Shaping a minibinder against a centipede lipid-recognition protein

The binder covers a largely hydrophobic surface of strands and proline-rich loops on an MD-2-related lipid-recognition domain-containing protein from Strigamia maritima. All structures and binding outcomes here are computational predictions, and none comes from an assay.

Target sequence: MASKTFSFFALAIIAVFIHSGHADLQYTDCGSKTGTLEKVDMIPPCVTEVCTLPSGQNVTIKLTFKSNEVAKSVTAVVHGLIGGLPFPFPLPNPNACQDSGLTCPLQASTEYQYHEELPILSSYPKLAVTIKYELVDENKEDIVCVEIPSQIK

Starting binder, 89 residues: LKIKLPFFIKGDDEVKEFEIEGSENKLKFILLLTLAFINEDFGDYFDDIDDDISLEELVEKLNSFLKKASDEQQKKIANYLIKLVKALQ

The predicted pose of the binder on its target:
């Protein structure tokens, strides 16, 4: 009886169990009205239920969405929810029609990929913050609204 | 550190000061978010905000705005500051 085949099979099973998975970015749709949010990405990638915002770096936010309206202009509006209260955070380029991957006017039934840098300045305290990221049209109506639970580290 | 922000509300003939105390980084954060509030509510007045900006420059930018702000704008900024300072306690 060759017991060596059992030992070789056991080693292959152990190698399979070394693989690790990744948690997806946790977000909430907070009131997308004239668009449908399809994907949210972050750079550096969010690999936990609470996303790390690294102090002294810019975080890239990417929003993939379908516009269900013709939107003449698009403005990015960013709030940090601290203790459940919204506070505007600095966003160097709030005009989503410029250098953000969008071409305005947006067309109905059309997919777009928005991107922008969110500065996490070194002066920001190491606190829990939910990032509320809105793209609003010329009527101040939400095209998309996303909330991302986060921690500044 | 302490900073003092003078408010000039014409319906009240006195200059009122809003005093904030904290570490340099805490005060920078408060002022950066206050400038972001001003940009959002009143228009894009401050567009060059980065890690190199000093606390003194942030105080100067905010005080310069407060000197020309309407009574309504100044009241909104004061109320915002109260909310923000309380949220950070």
């Amino acid at each position: 009886m060759a017991s060596k085949t059992f030992s070789f099979f056991a080693l292959a099973i152990i190698a399979v169990f070394i693989h690790s998975g990744h948690a997806d970015l946790q977000y909430t749709d907070c009131g997308s009205k004239t668009g449908t949010l399809e994907k949210v990405d972050m750079i550096p990638p969010c690999v936990t239920e609470v996303c790390t915002l690294p102090s002294g770096q810019n975080v890239t936010i990417k929003l993939t969405f379908k516009s269900n309206e013709v939107a003449k202009s698009v403005t990015a509006v960013v709030h940090g929810l601290i203790g459940g209260l919204p506070f505007p955070f600095p966003l160097p380029n709030p005009n989503a029609c410029q250098d953000s991957g969008l071409t305005c006017p947006l067309q109905a039934s059309t997919e777009y990929q928005y991107h922008e840098e969110l500065p996490i300045l070194s002066s920001y305290p190491k606190l829990a913050v939910t990032i509320k990221y809105e793209l609003v049209d010329e009527n101040k109506e939400d095209i998309v609204c996303v909330e991302i639970p986060s921690q500044i580290k | 550190l302490k900073i003092k922000l003078p408010f000039f509300i014409k319906g009240d003939d006195e200059v009122k000061e809003f005093e904030i105390e904290g570490s340099e980084n805490k005060l920078k954060f408060i002022l950066l978010l206050t400038l972001a509030f001003i940009n959002e509510d009143f228009g894009d007045y401050f567009d060059d905000i980065d890690d190199d900006i000093s606390l003194e420059e942030l105080v100067e930018k905010l005080n310069s705005f407060l000197k020309k702000a309407s009574d309504e704008q100044q009241k909104k900024i004061a109320n915002y500051l109260i909310k923000l300072v309380k949220a950070l306690q």

Each candidate adds mutations to the running best, initially the starting binder, and is compared with it. Mutations always refer to the binder.

1. Q: With A36F/L84M/A87V, is the binder predicted to become less sticky toward the target? A: Yes, much less, and it has no reliable docked position. In the starting binder, Ala36 on helix 1 lies against target Pro88, Phe89 and Pro90, while Leu84 and Ala87 on helix 3 meet target Phe87. Enlarging both alanines may crowd these close contacts.

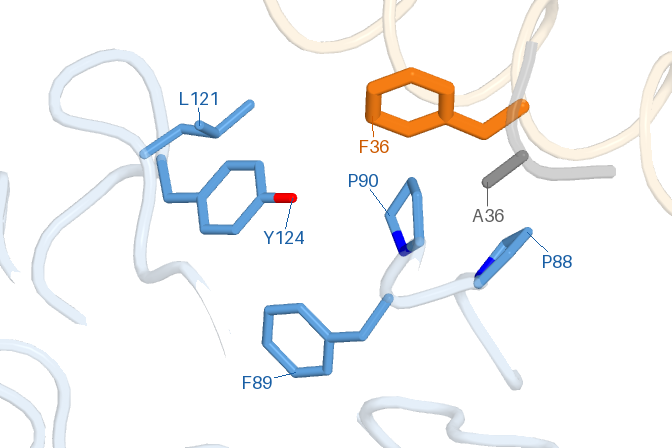
A36F beside target Pro88, Phe89 and Pro90, with the old side chain gray, the new one orange and target residues blue. These views use one predicted model apiece and draw its polar contacts as dashes; a bond that most other predictions lack is treated as absent in the text.

2. Q: Is D52E/Y80F predicted to bind less well than the running best? A: No, it binds better in the model and becomes the running best. Binder loop position 52 makes no lasting contact with either side chain. Binder Phe80, on helix 3, keeps the tyrosine's contacts with target Phe87 and Pro88, and binder Lys83 now reaches Phe87 too. Shedding a hydroxyl may suit this nonpolar patch, though neither mutation is tested alone.

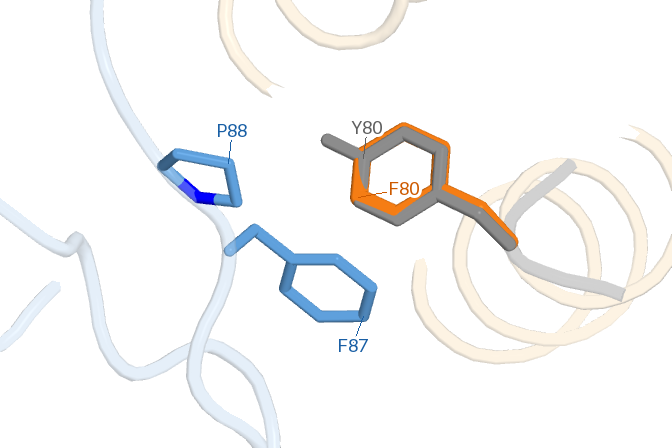
Y80F beside target Phe87 and Pro88.

3. Q: Does F29L/I49V compromise predicted binding? A: Yes, severely, leaving the binder's placement uncertain. Binder Phe29, on helix 1, normally nestles among target Ile82, Phe89, Tyr124 and Pro125, and binder loop residue Ile49 touches target Pro90. Both replacements are smaller, and leucine probably fills that ring-lined hollow less well.

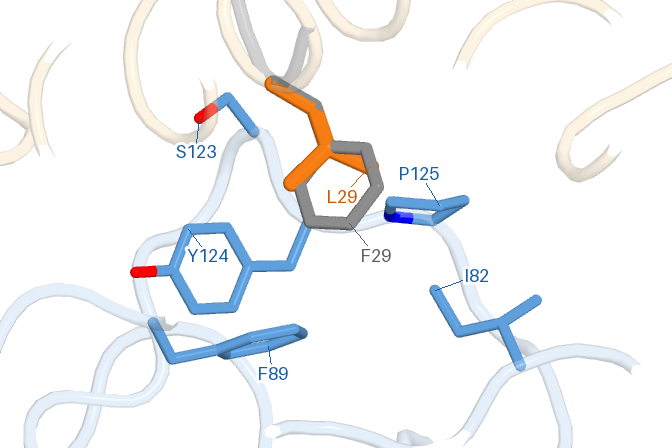
F29L, overlaid on the running best's pose, among target Ile82, Phe89, Tyr124 and Pro125.

4. Q: Is L33E/A36V/A87Q predicted to be beneficial, detrimental or neutral? A: Strongly detrimental, with no convincing complex. Glutamate brings a charge to where binder Leu33, on helix 1, meets target Phe89, and burying it could be costly. The other mutations enlarge the binder alanines facing target Pro88 to Pro90 and Phe87, so crowding is also plausible.

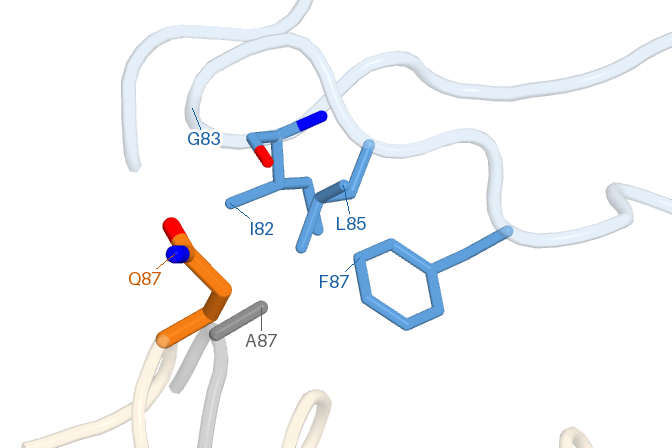
A87Q near target Ile82, Leu85 and Phe87.

5. Q: Up, down or flat: where does predicted binding go after L1M/N25D/L33T? A: Sharply down. Binder position 1, on a strand, stays clear of the target, and Asp25 on helix 1 retains asparagine's contact with target Ser123. Binder position 33 trades target Phe89 for Phe87 and Pro88, while binder Phe37 loses Pro88 and Lys83 loses Phe87. The short, branched threonine may disturb the neighbouring packing.

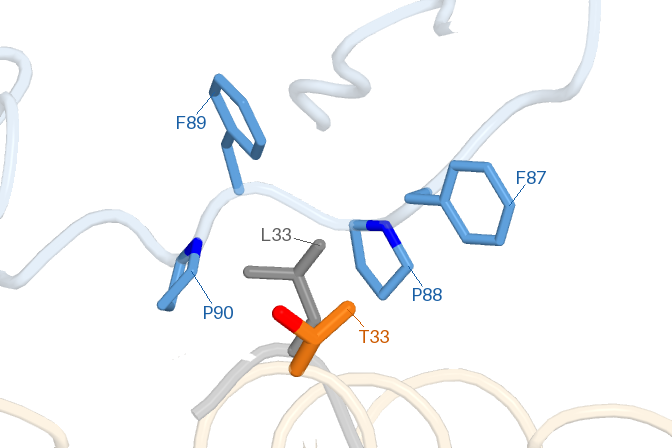
L33T beside target Phe87, Pro88 and Phe89.

6. Q: Does N25D/L32I/L33N push predicted affinity up or down? A: Far down, and the model cannot place the binder securely. Binder Asn25, Leu32 and Leu33 normally meet target Ser123, Leu121 and Phe89, respectively. Isoleucine branches next to the backbone and may fit helix 1 less comfortably than Leu32, but the responsible mutation is not isolated.

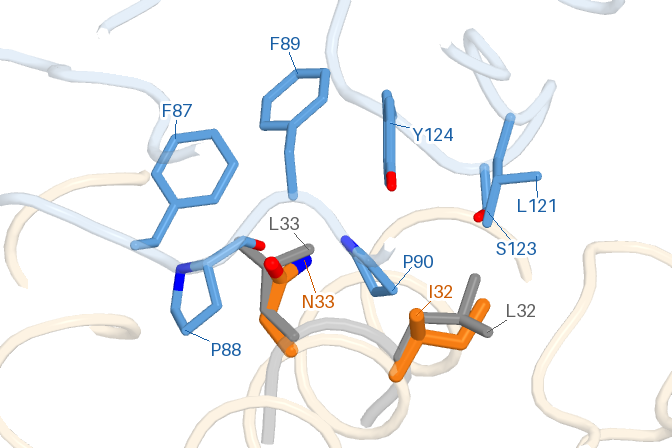
L33N and L32I near target Pro88, Phe89 and Leu121.

7. Q: Does F29L/A36W/E40L make the modelled binder less sticky? A: Yes, far less, with no dependable binding arrangement. The binder gives up the Phe29 ring and puts a bulky tryptophan where Ala36 meets target Pro88 to Pro90. Leucine also cannot make the hydrogen bond from binder Glu40, on helix 1, to target His79. Any of these could matter.

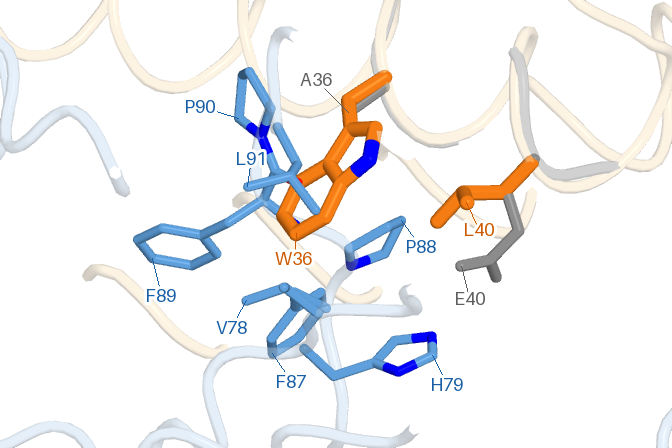
A36W and E40L, overlaid on the running best's pose, near target His79, Pro88 and Pro90.

8. Q: Is N25D/N39E/N63Q expected to bind less well than the running best? A: No, about as well, so the running best stays. Binder Asp25 touches target Ser123 just as asparagine does, and binder positions 39 and 63, on helices 1 and 2, make no persistent contact before or after. N25D thus looks tolerable, pointing to its companion mutations in candidates 5 and 6.

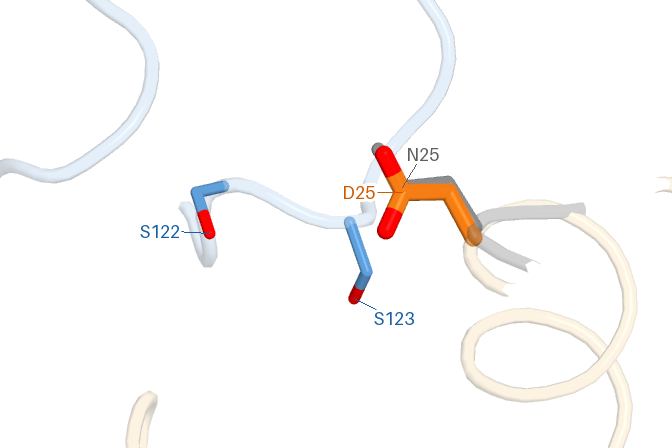
N25D beside target Ser122 and Ser123.

9. Q: Does L33N/D48Y/F80H compromise predicted binding? A: No, it improves it, and all three mutations enter the running best. Binder Asn33 exchanges leucine's contact with target Phe89 for a hydrogen bond to the backbone of target Pro88. In the binder loop, Tyr48 lies against target Pro90, Leu91 and Pro92, where aspartate has no stable contact. Binder His80 keeps target Phe87 but, like binder Phe37, leaves Pro88. Binder Phe29 gains target Ser123, and binder Asp51 gains hydrogen bonds to it. Aromatic rings pack well on prolines and exposed backbone welcomes an amide, so both may help. Since L33N also occurs in candidate 6, its value may depend on its companions.

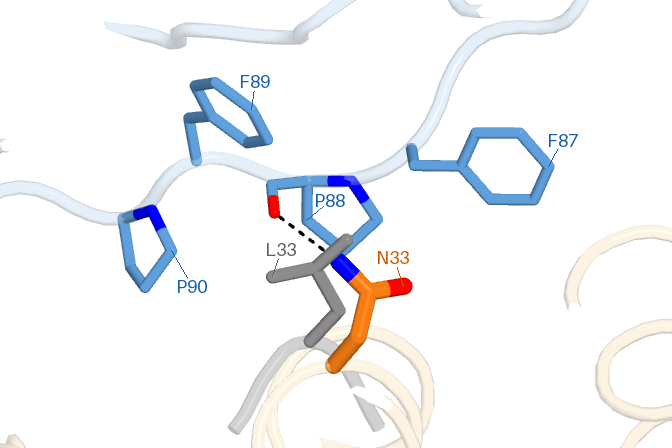
L33N beside target Phe87, Pro88 and Phe89.

10. Q: Which label fits the prediction for F29L/E40S/L88R: beneficial, detrimental or neutral? A: Highly detrimental, and the docking is unresolved. Besides losing the Phe29 ring, the binder swaps Glu40 for a serine probably too short to reach target His79. Arginine adds a charge where binder Leu88, on helix 3, rests on nonpolar target Pro125.

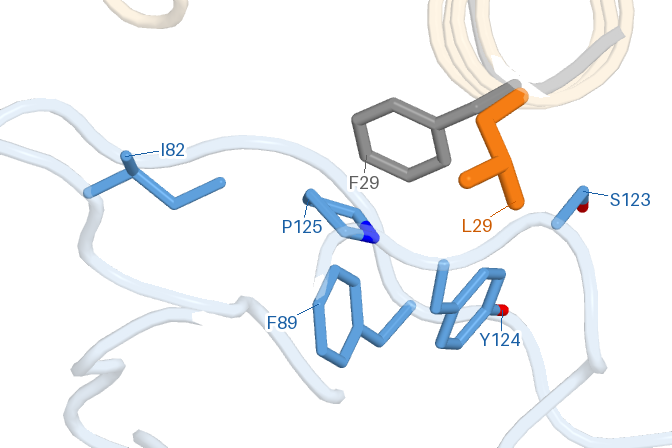
F29L, overlaid on the running best's pose, near target Ile82, Phe89, Tyr124 and Pro125.

11. Q: Is computed binding up, down or flat after H80Y/L88M? A: Steeply down. Binder Tyr80 keeps target Phe87 and adds a hydrogen bond to the backbone of target Pro86, while binder Met88 keeps target Pro125. Binder Asn33 shifts its packing from target Pro88 to Phe87, binder Phe29 loses target Phe89, and binder Lys83 loses Phe87. The extra bond apparently cannot offset the disturbed packing.

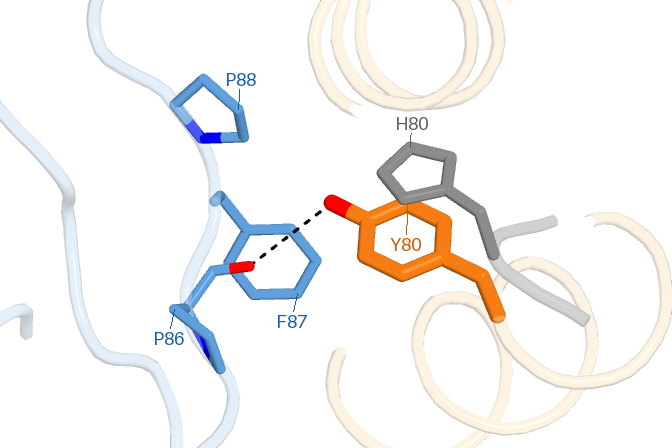
H80Y beside target Pro86, Phe87 and Pro88.

12. Q: Which way does F29L/N33H/L88I push predicted affinity? A: A long way down, with no trustworthy pose. The binder again loses the Phe29 ring, histidine may not reproduce Asn33's bond to the target Pro88 backbone, and isoleucine reshapes the contact with target Pro125. Every F29L candidate so far fares badly, though always alongside other mutations.

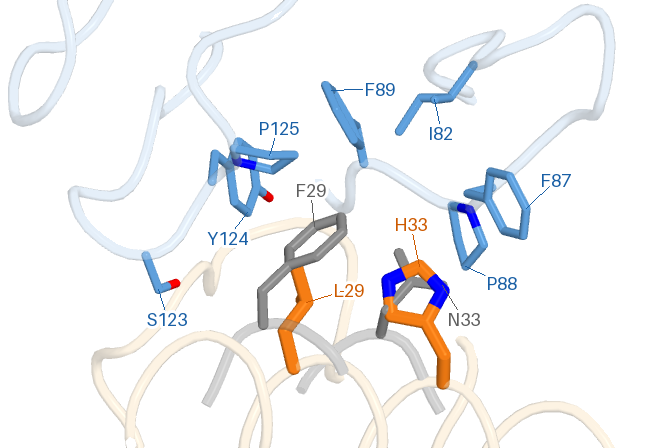
F29L and N33H, overlaid on the running best's pose, near target Pro88, Phe89 and Tyr124.

13. Q: Is the A36V/L84F binder predicted to be less sticky? A: Yes, considerably. Binder Val36 still meets target Pro88 and Pro90, and binder Phe84 still meets target Phe87. Elsewhere, binder Glu40 loses its packing on target His79, Phe29 loses target Ser123, and Asp51 trades its bond to the Ser123 backbone for one to target Ser122. Extra bulk may nudge the binder aside, although these modest shifts hardly explain so large a drop.

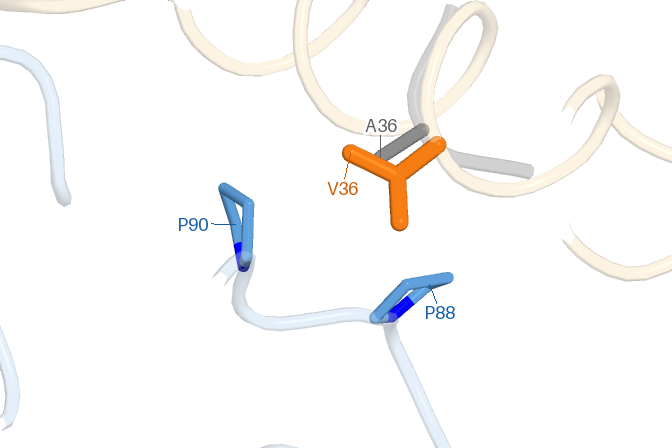
A36V beside target Pro88 and Pro90.

14. Q: Does K28D/L84F bind less well than the running best in the model? A: Yes, far less well, and its position is uncertain. Binder Lys28, on helix 1, only grazes target Ser123, so its contacts say little about the charge reversal. Phenylalanine may again be too bulky where binder Leu84 meets target Phe87.

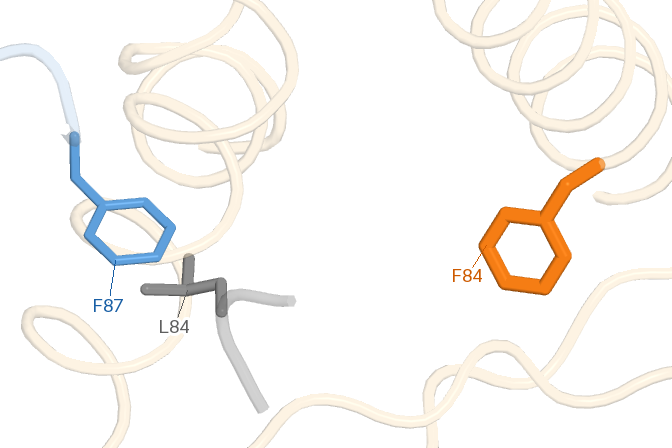
L84F, overlaid on the running best's pose, beside target Phe87.

15. Q: Does K83M/A87S/L88I compromise expected binding? A: Yes, heavily, and no clear complex emerges. Along binder helix 3, Lys83 normally lies on target Leu85 and Phe87, Ala87 on target Ile82 and Phe87, and Leu88 on target Pro125. Serine's hydroxyl may suit this greasy patch poorly, and the other replacements may alter the fit.

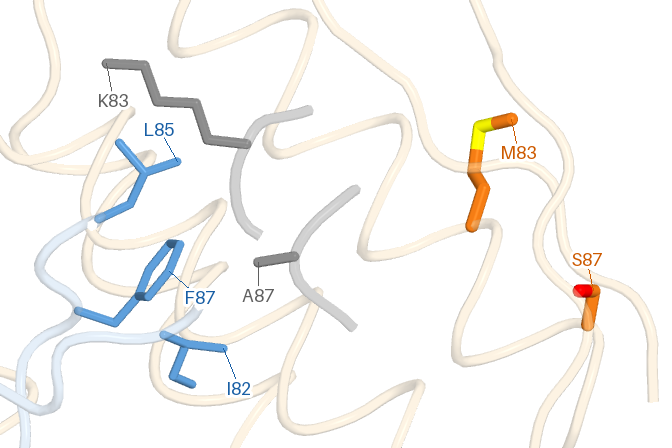
K83M and A87S, overlaid on the running best's pose, near target Ile82, Leu85 and Phe87.

16. Q: Is the predicted effect of N25L/Y48V/K83V beneficial, detrimental or neutral? A: Very detrimental, with no settled placement. Leucine replaces polar binder Asn25 beside target Ser123. Valine probably lacks the reach of binder Tyr48 across target Pro90 to Pro92, and of binder Lys83 across target Leu85 and Phe87.

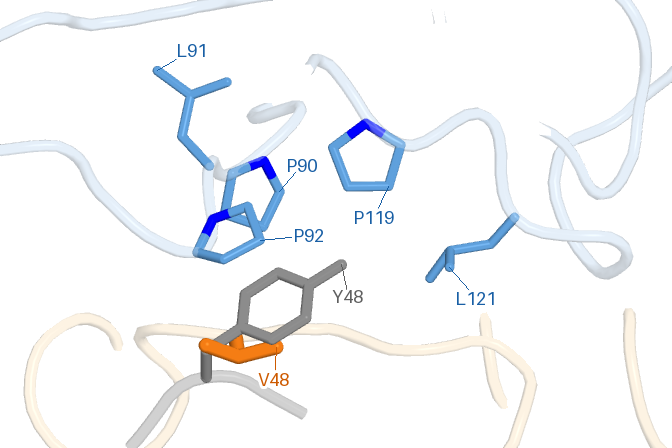
Y48V, overlaid on the running best's pose, near target Pro90, Leu91 and Pro92.

The overall best is candidate 9, which differs from the start by L33N/D48Y/D52E/Y80H. It is predicted to bind far better than the starting binder, with a confidently modelled interface.

Final binder: LKIKLPFFIKGDDEVKEFEIEGSENKLKFILLNTLAFINEDFGDYFDYIDDEISLEELVEKLNSFLKKASDEQQKKIANHLIKLVKALQ

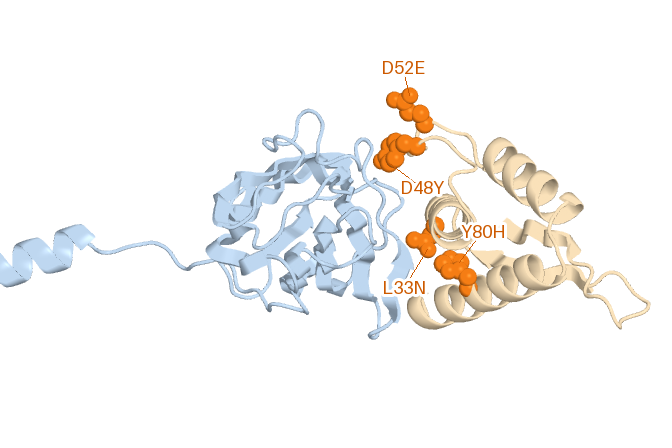
The final complex, with the target pale blue, the binder pale orange and side chains that differ from the start as orange spheres.

What does this target want? Mutations always come in groups, so preferences at single positions are inferences. The predictions favor aromatic rings at binder position 29, among target Ile82, Phe89, Tyr124 and Pro125, and at binder position 48, across target Pro90 to Pro92. They favor small alanines at binder positions 36 and 87. Around target Phe87 they favor binder His80, the long Lys83 and Leu84, with binder Leu88 nearby on target Pro125.

The favored polar groups have specific partners: binder Asn33 bonds to the target Pro88 backbone, Glu40 to target His79, and Asp51 to target Ser122 and Ser123. Binder position 25 appears to accept asparagine or aspartate. The predictions argue against shrinking the rings at binder positions 29 and 48, adding bulk at 36, 84 or 87, placing charge at 33 or 88, or gaining a hydrogen bond at the expense of the surrounding packing.